Designing a minibinder against a Pseudomonadaceae HTH domain-containing protein

Target, the HTH domain-containing protein (possibly one domain of it): MAVESKPQFPRGDVRRLLRLALAMAELERPTLNALAAETGHHKQTILDDVPRLREQLGVQVEKEGAEYRLVDWGPVIKKAGIKKLLQGQLS

Starting binder, 93 residues: SERDEARRSIELLRDVLRRRIRTERDPEYRRSYRRALRAVEELARALDRGEPVGGDALAHVILAITLAARQPDQPEAASRFFSAVIEHQRRAQ

This is the structural model for those sequences.
């Protein structure tokens, strides 16, 4: 059973950034269209959040062609911990 | 000791967040830091009581930890504290 609706997080809620980072890490082709579909965020919000991922979370995002891929979670965050956190909020 | 290390980590998080709240001009960023400071206080109480931290607060604790790790010199300590917080959540649930 697929869950298509996701809770919306307001601007300033770091869970919006965590959801976006996870999508950039896990999607096969993290284009802006694919990220918007996966997260439920508007494309402009995603573009605004890219620098916040670097500035607030310290993760590395690379734009390669049309794709925004998370390439390094940095020295602090463990991806599995983030997945569990977001799953608890969504389930 | 672990308890002393956690206390020092929490103090560092408080200090970093207070500075960010005072200096940040973007209201959305500042709102995130205020949420994170409240979340760090919830974490401190939860660790003392052996209770889980709520998911909203846990996310904002993570923000605090990543900000603290960007101070010069201590990404390993920040990573250890991140892992300790995640383990606390697992055991307290």
């Amino acid at each position: 059973m697929a869950v298509e609706s996701k809770p919306q997080f307001p601007r300033g809620d770091v869970r919006r950034l965590l959801r976006l980072a996870l999508a950039m890490a896990e999607l096969e082709r993290p284009t802006l269209n694919a990220l918007a579909a996966e997260t439920g965020h508007h494309k402009q919000t995603i573009l605004d959040d890219v620098p916040r991922l670097r500035e607030q979370l310290g993760v590395q995002v690379e734009k390669e062609g049309a794709e925004y891929r998370l390439v390094d979670w940095g020295p602090v965050i463990k991806k599995a911990g983030i997945k569990k956190l977001l799953q608890g909020q969504l389930s | 000791s672990e308890r002393d290390e956690a206390r020092r980590s929490i103090e560092l998080l408080r200090d970093v967040l207070r500075r960010r709240i005072r200096t940040e001009r973007d209201p959305e960023y500042r709102r995130s830091y205020r949420r994170a400071l409240r979340a760090v206080e919830e974490l401190a109480r939860a660790l003392d009581r052996g209770e889980p931290v709520g998911g909203d607060a846990l996310a904002h604790v993570i923000l605090a930890i990543t900000l603290a790790a960007r101070q010069p010199d201590q990404p390993e300590a920040a990573s250890r504290f991140f892992s300790a917080v995640i383990e606390h959540q697992r055991r307290a649930q």

The target site combines a charged, polar patch (Arg11, Arg15, Arg52, Glu55, Gln56) with a hydrophobic one (Val76, Ile77, Ile82, Leu85). Binder helix 2 faces the first, helix 4 faces the second, and helix 3 spans both. All structures and binding effects here are computed, not measured. Each variant makes its swaps in the working design, the best binder so far.

1. Binder Leu67 grazes target Glu55 and Gln56, while binder Phe82 rests against target Val76, Ile77, Lys78 and Ile82. Is complex formation favoured or disfavoured by L67P+F82L? Prediction: Strongly disfavoured. No reliable bound arrangement emerges. Proline may distort helix 3 and leucine may underfill the hydrophobic patch, but their effects cannot be separated.

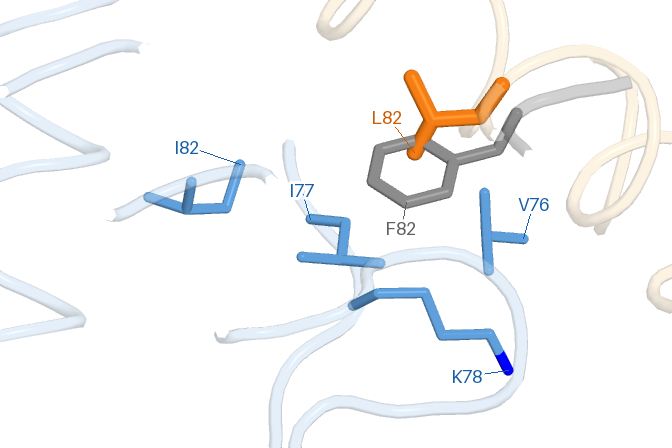
F82L beside target Val76, Ile77, Lys78 and Ile82, with the old side chain gray, the new one orange and target residues blue. Each close-up shows one of several predicted models, with close polar atoms joined by dashes; the discussion ignores those that don't recur across predictions.

2. Binder Glu28 forms salt bridges with target Arg11, Arg16 and Arg52, as binder Asp56 does with target Arg15. Could E28W+D56M give a tighter hold? Prediction: No, a much looser one. The binder cannot be placed with confidence. Removing both negative charges probably leaves it poorly matched to these arginines.

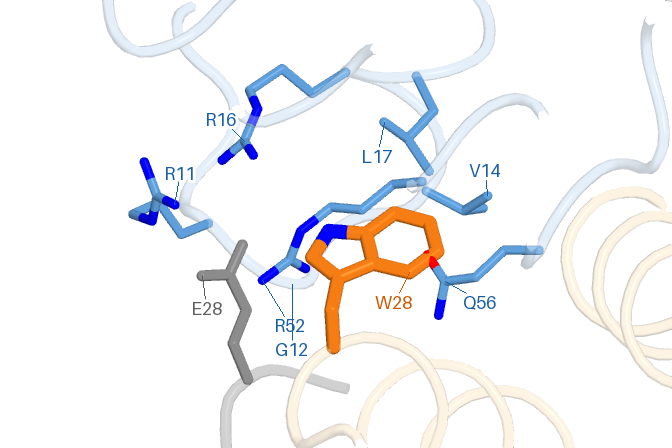
E28W, overlaid on the earlier design's pose, near target Arg11, Gly12, Arg16 and Arg52.

3. Binder Leu47, in helix 2, makes no lasting target contact. Does L47F outperform the working design at binding? Prediction: No, they perform alike, and leucine stays. Phenylalanine also sits clear of the target, which likely explains the tolerance, although binder Glu28 loses touch with target Gly12.

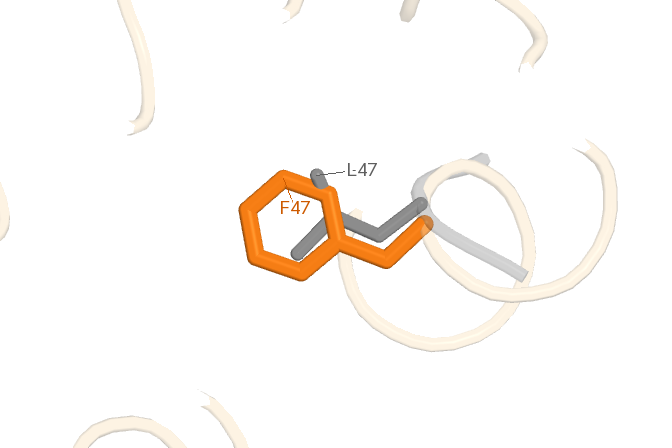
L47F, with no target residue close enough to draw.

4. Besides its salt bridges, binder Glu28 hydrogen-bonds to the backbone of target Gly12. Does E28D affect binding? Prediction: It seems to improve greatly, and this becomes the working design. Asp28 engages only target Arg11, but salt bridges appear from binder Arg20, Glu24 and Asp26 to target Glu55, Arg52 and Arg11, respectively. The shorter acid may let neighbouring charges pair better, outweighing some lost helix 3 packing.

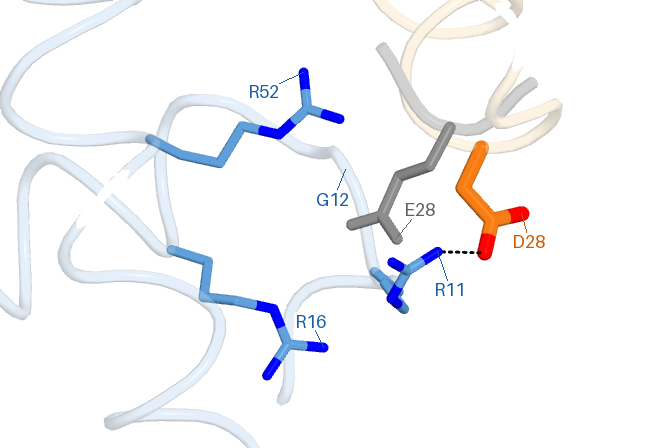
E28D with target Arg11, Gly12, Arg16 and Arg52.

5. Binder Leu63, in helix 3, lies against target Val14 and Gln56; binder Ala78, in helix 4, just reaches target Val76. Does L63H+A78L favour or disfavour the complex? Prediction: It favours it, and both swaps carry forward. His63 keeps the Val14 contact and hydrogen-bonds to target Gln56, while Leu78 settles against target Val76. The polar bond, the fuller hydrophobic packing or both could be responsible.

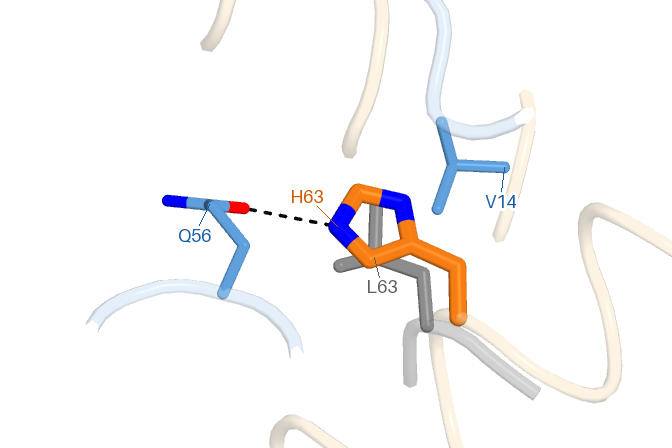
L63H with target Val14 and Gln56.

6. Binder Asp28 pairs with target Arg11, and binder Phe82 covers the hydrophobic patch. Could D28H+F82K tighten the hold? Prediction: No, it loosens. His28 touches target Arg11 without a salt bridge, and binder Asp26 loses its bridge there too. Lys82 contacts target Val76 and bonds to its backbone, but gives up target Ile77, Lys78 and Ile82. Lost charge pairing and lost packing are both plausible causes.

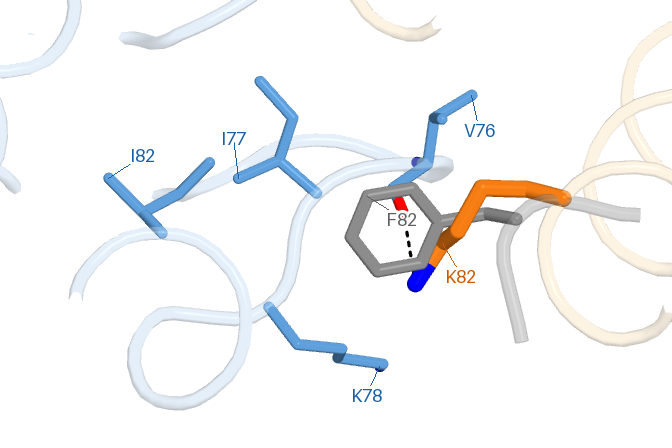
F82K with target Val76, Ile77, Lys78 and Ile82.

7. Binder Tyr29, in helix 2, nestles against target Gly12, Arg52 and Gln56. Does Y29W bind better than the working design? Prediction: No, it underperforms. Tryptophan keeps those partners and adds target Leu17, but the bridge from binder Asp26 to target Arg11 disappears. The larger ring may disturb its neighbours.

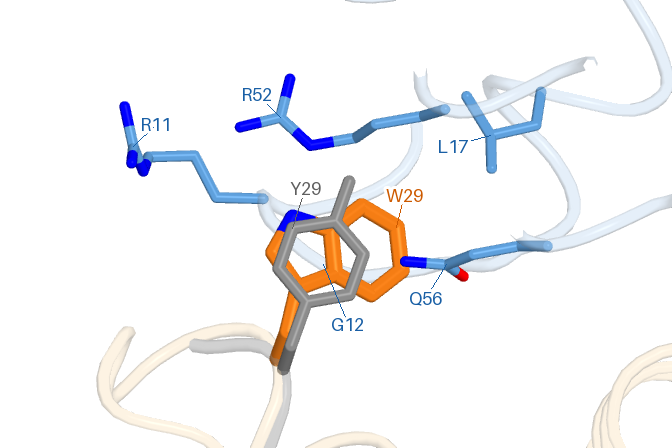
Y29W among target Arg11, Gly12, Leu17, Arg52 and Gln56.

8. Binder Arg20, in helix 1, now only brushes target Glu55 and Gln56. Does R20S change binding? Prediction: It appears to weaken sharply. Serine makes no stable target contact, and binder Ile86 parts from target Gly81. These small changes hardly explain the drop, though lost attraction to target Glu55, the partner in variant 4, may contribute.

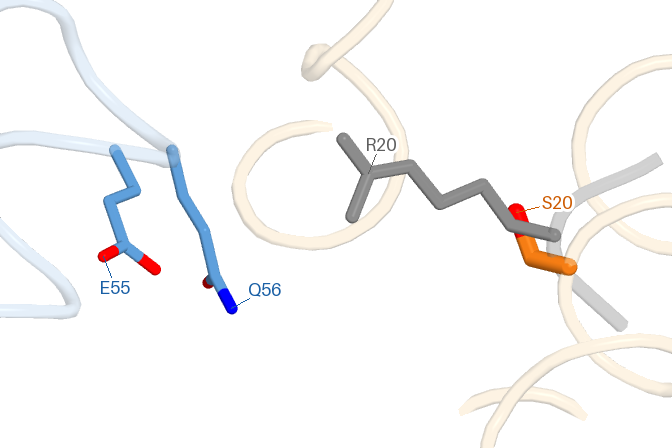
R20S with target Glu55 and Gln56.

9. Binder Ser79, in helix 4, hydrogen-bonds to target Lys78. Is complex formation favoured or disfavoured by S79V? Prediction: Neither, so serine stays. Valine leans on target Val76 instead, perhaps trading the hydrogen bond for packing of similar value.

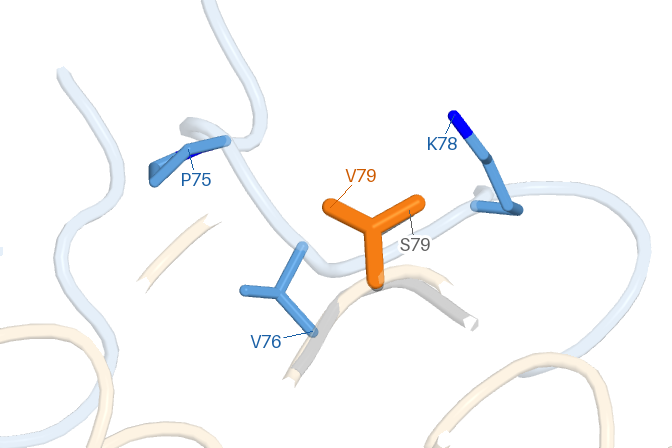
S79V with target Pro75, Val76 and Lys78.

10. Binder Leu67, in helix 3, now sits against target Gln56. Could L67Q give a firmer grip? Prediction: No, the grip stays similar, and the swap is not kept. Glutamine hydrogen-bonds to the side chain and backbone of target Gln56. Such bonds may only repay the cost of taking polar groups out of water.

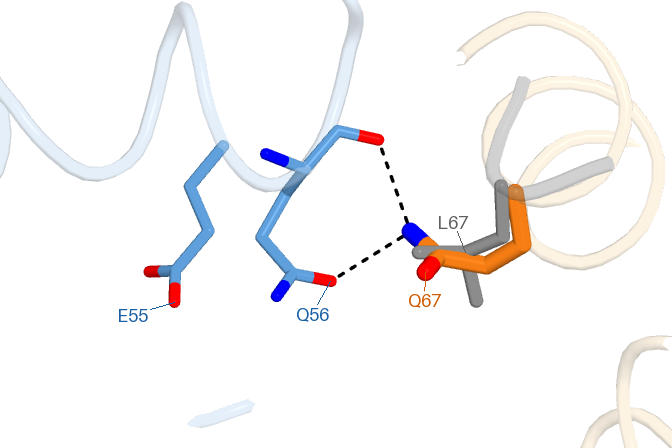
L67Q with target Glu55 and Gln56.

11. The ring of binder Tyr29 meets target Gly12, Arg52 and Gln56. Does Y29N outperform the working design? Prediction: No, it falls far short. The modelled complex is too uncertain to read contacts from. With tryptophan also faring worse, the position seems to need a ring of about tyrosine's size.

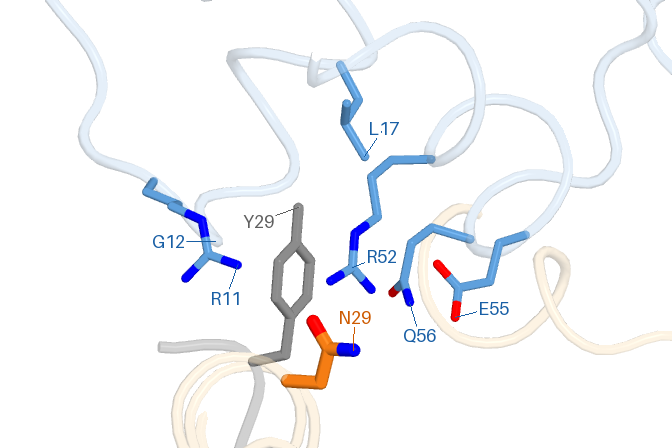
Y29N, overlaid on the earlier design's pose, near target Gly12, Arg52 and Gln56.

12. Binder Asp56, in helix 3, makes a salt bridge with target Arg15. Does D56Q affect binding? Prediction: It doesn't appear to, and aspartate stays. The glutamine hydrogen-bonds to the same arginine, suggesting that a charge is optional here.

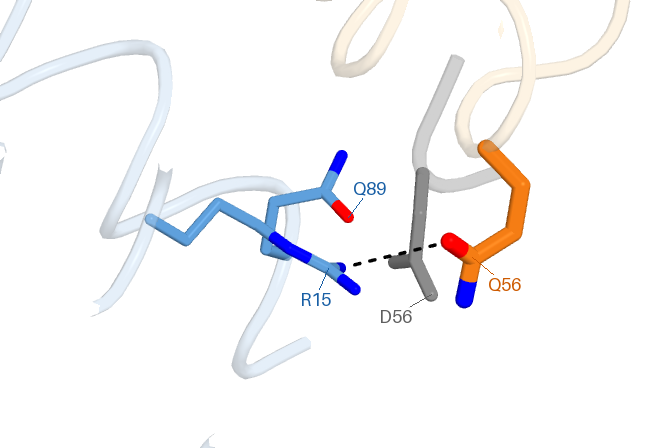
D56Q with target Arg15 and Gln89.

13. Binder Leu67 still contacts target Gln56. Does L67W favour or disfavour the complex? Prediction: It disfavours it heavily. No dependable binding geometry is found. Since glutamine is tolerated here, tryptophan is probably too bulky for the space.

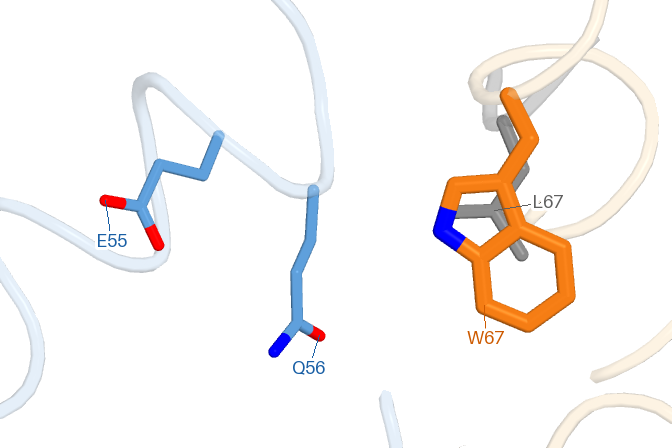
L67W with target Glu55 and Gln56.

14. Binder Arg70, in helix 3, touches target Gly58 and bonds to the backbone of target Arg54 despite their like charges. Binder Ile86, in helix 4, rests on target Gly81. Could R70F+I86L strengthen the hold? Prediction: No, it becomes far looser. Phe70 lies against target Glu55 and Gly58 without the hydrogen bond, and Leu86 scarcely reaches target Gly81. Either loss could matter.

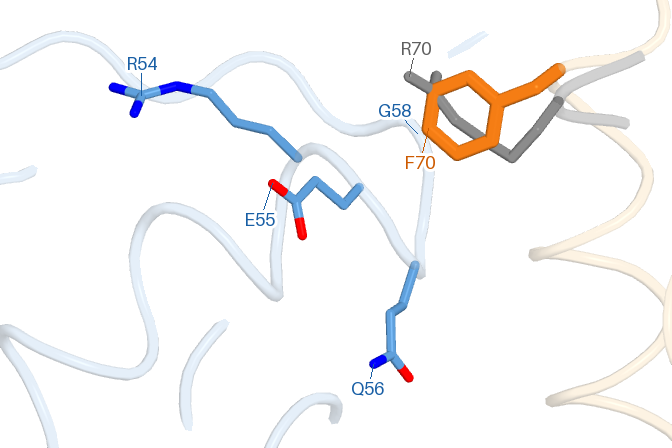
R70F with target Arg54, Glu55, Gln56 and Gly58.

15. Binder Asp56 remains paired with target Arg15. Does D56S beat the working design at binding? Prediction: No, they are about level, so aspartate remains. Serine only skims target Arg15 and Gln89, further suggesting that this salt bridge adds little.

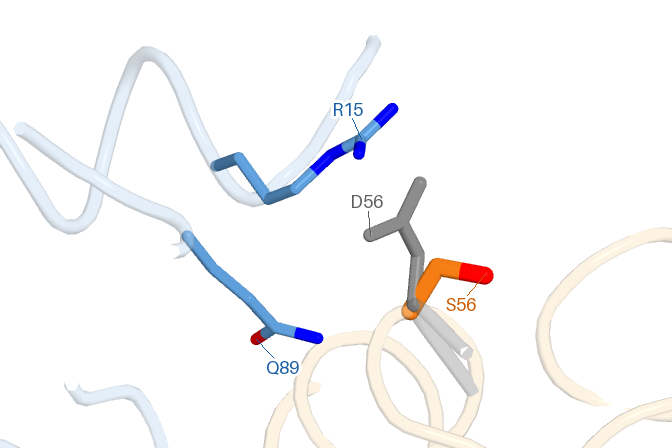
D56S with target Arg15 and Gln89.

16. Binder Leu58, in helix 3, presses against target Leu85. Does L58I alter binding? Prediction: It seems to improve, and the swap is kept. Isoleucine has only a light touch on target Leu85, while binder Arg20 gains a bond to the backbone of target Glu55 and binder Ser32 closes on target Gly12. The binder may settle differently, but the local contacts do not explain the gain.

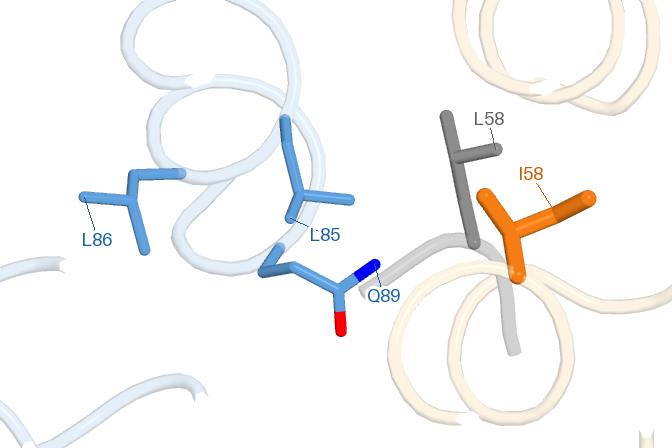
L58I with target Leu85, Leu86 and Gln89.

The best design overall carries E28D+L58I+L63H+A78L and is predicted to bind far better than the start: SERDEARRSIELLRDVLRRRIRTERDPDYRRSYRRALRAVEELARALDRGEPVGGDAIAHVIHAITLAARQPDQPEALSRFFSAVIEHQRRAQ

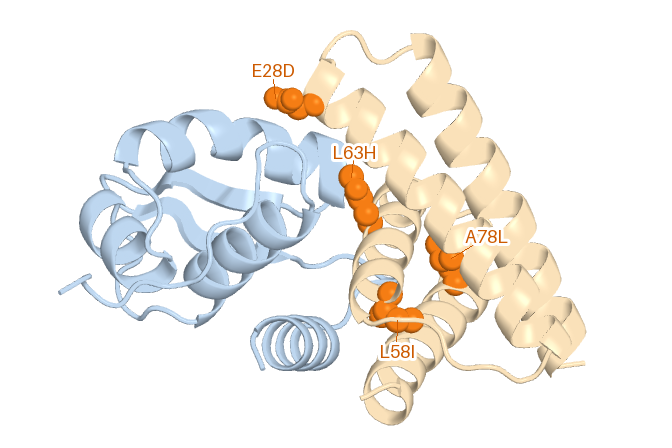
The final complex, with the target pale blue, the binder pale orange and side chains that differ from the start as orange spheres.

At the polar patch, the predictions favour a short acid at binder position 28, which together with binder Asp26 meets target Arg11 and Arg52. They also favour tyrosine at binder position 29 and arginine at 20, opposite target Glu55. Histidine at 63, bonding to target Gln56, and leucine at 78, covering target Val76, are supported as a pair, and isoleucine is preferred to leucine at 58. Binder Phe82 and Ile86 supply hydrophobic packing and binder Arg70 bonds to the target backbone; all look worth keeping, though each is changed only alongside another swap.

Binder positions 47, 56 and 79 accept the single swaps tried with no predicted gain. The predictions argue against tryptophan, and probably proline, at 67, against enlarging or shrinking binder Tyr29, and against shortening binder Arg20 to serine. Paired swaps also caution against removing the acid at 28.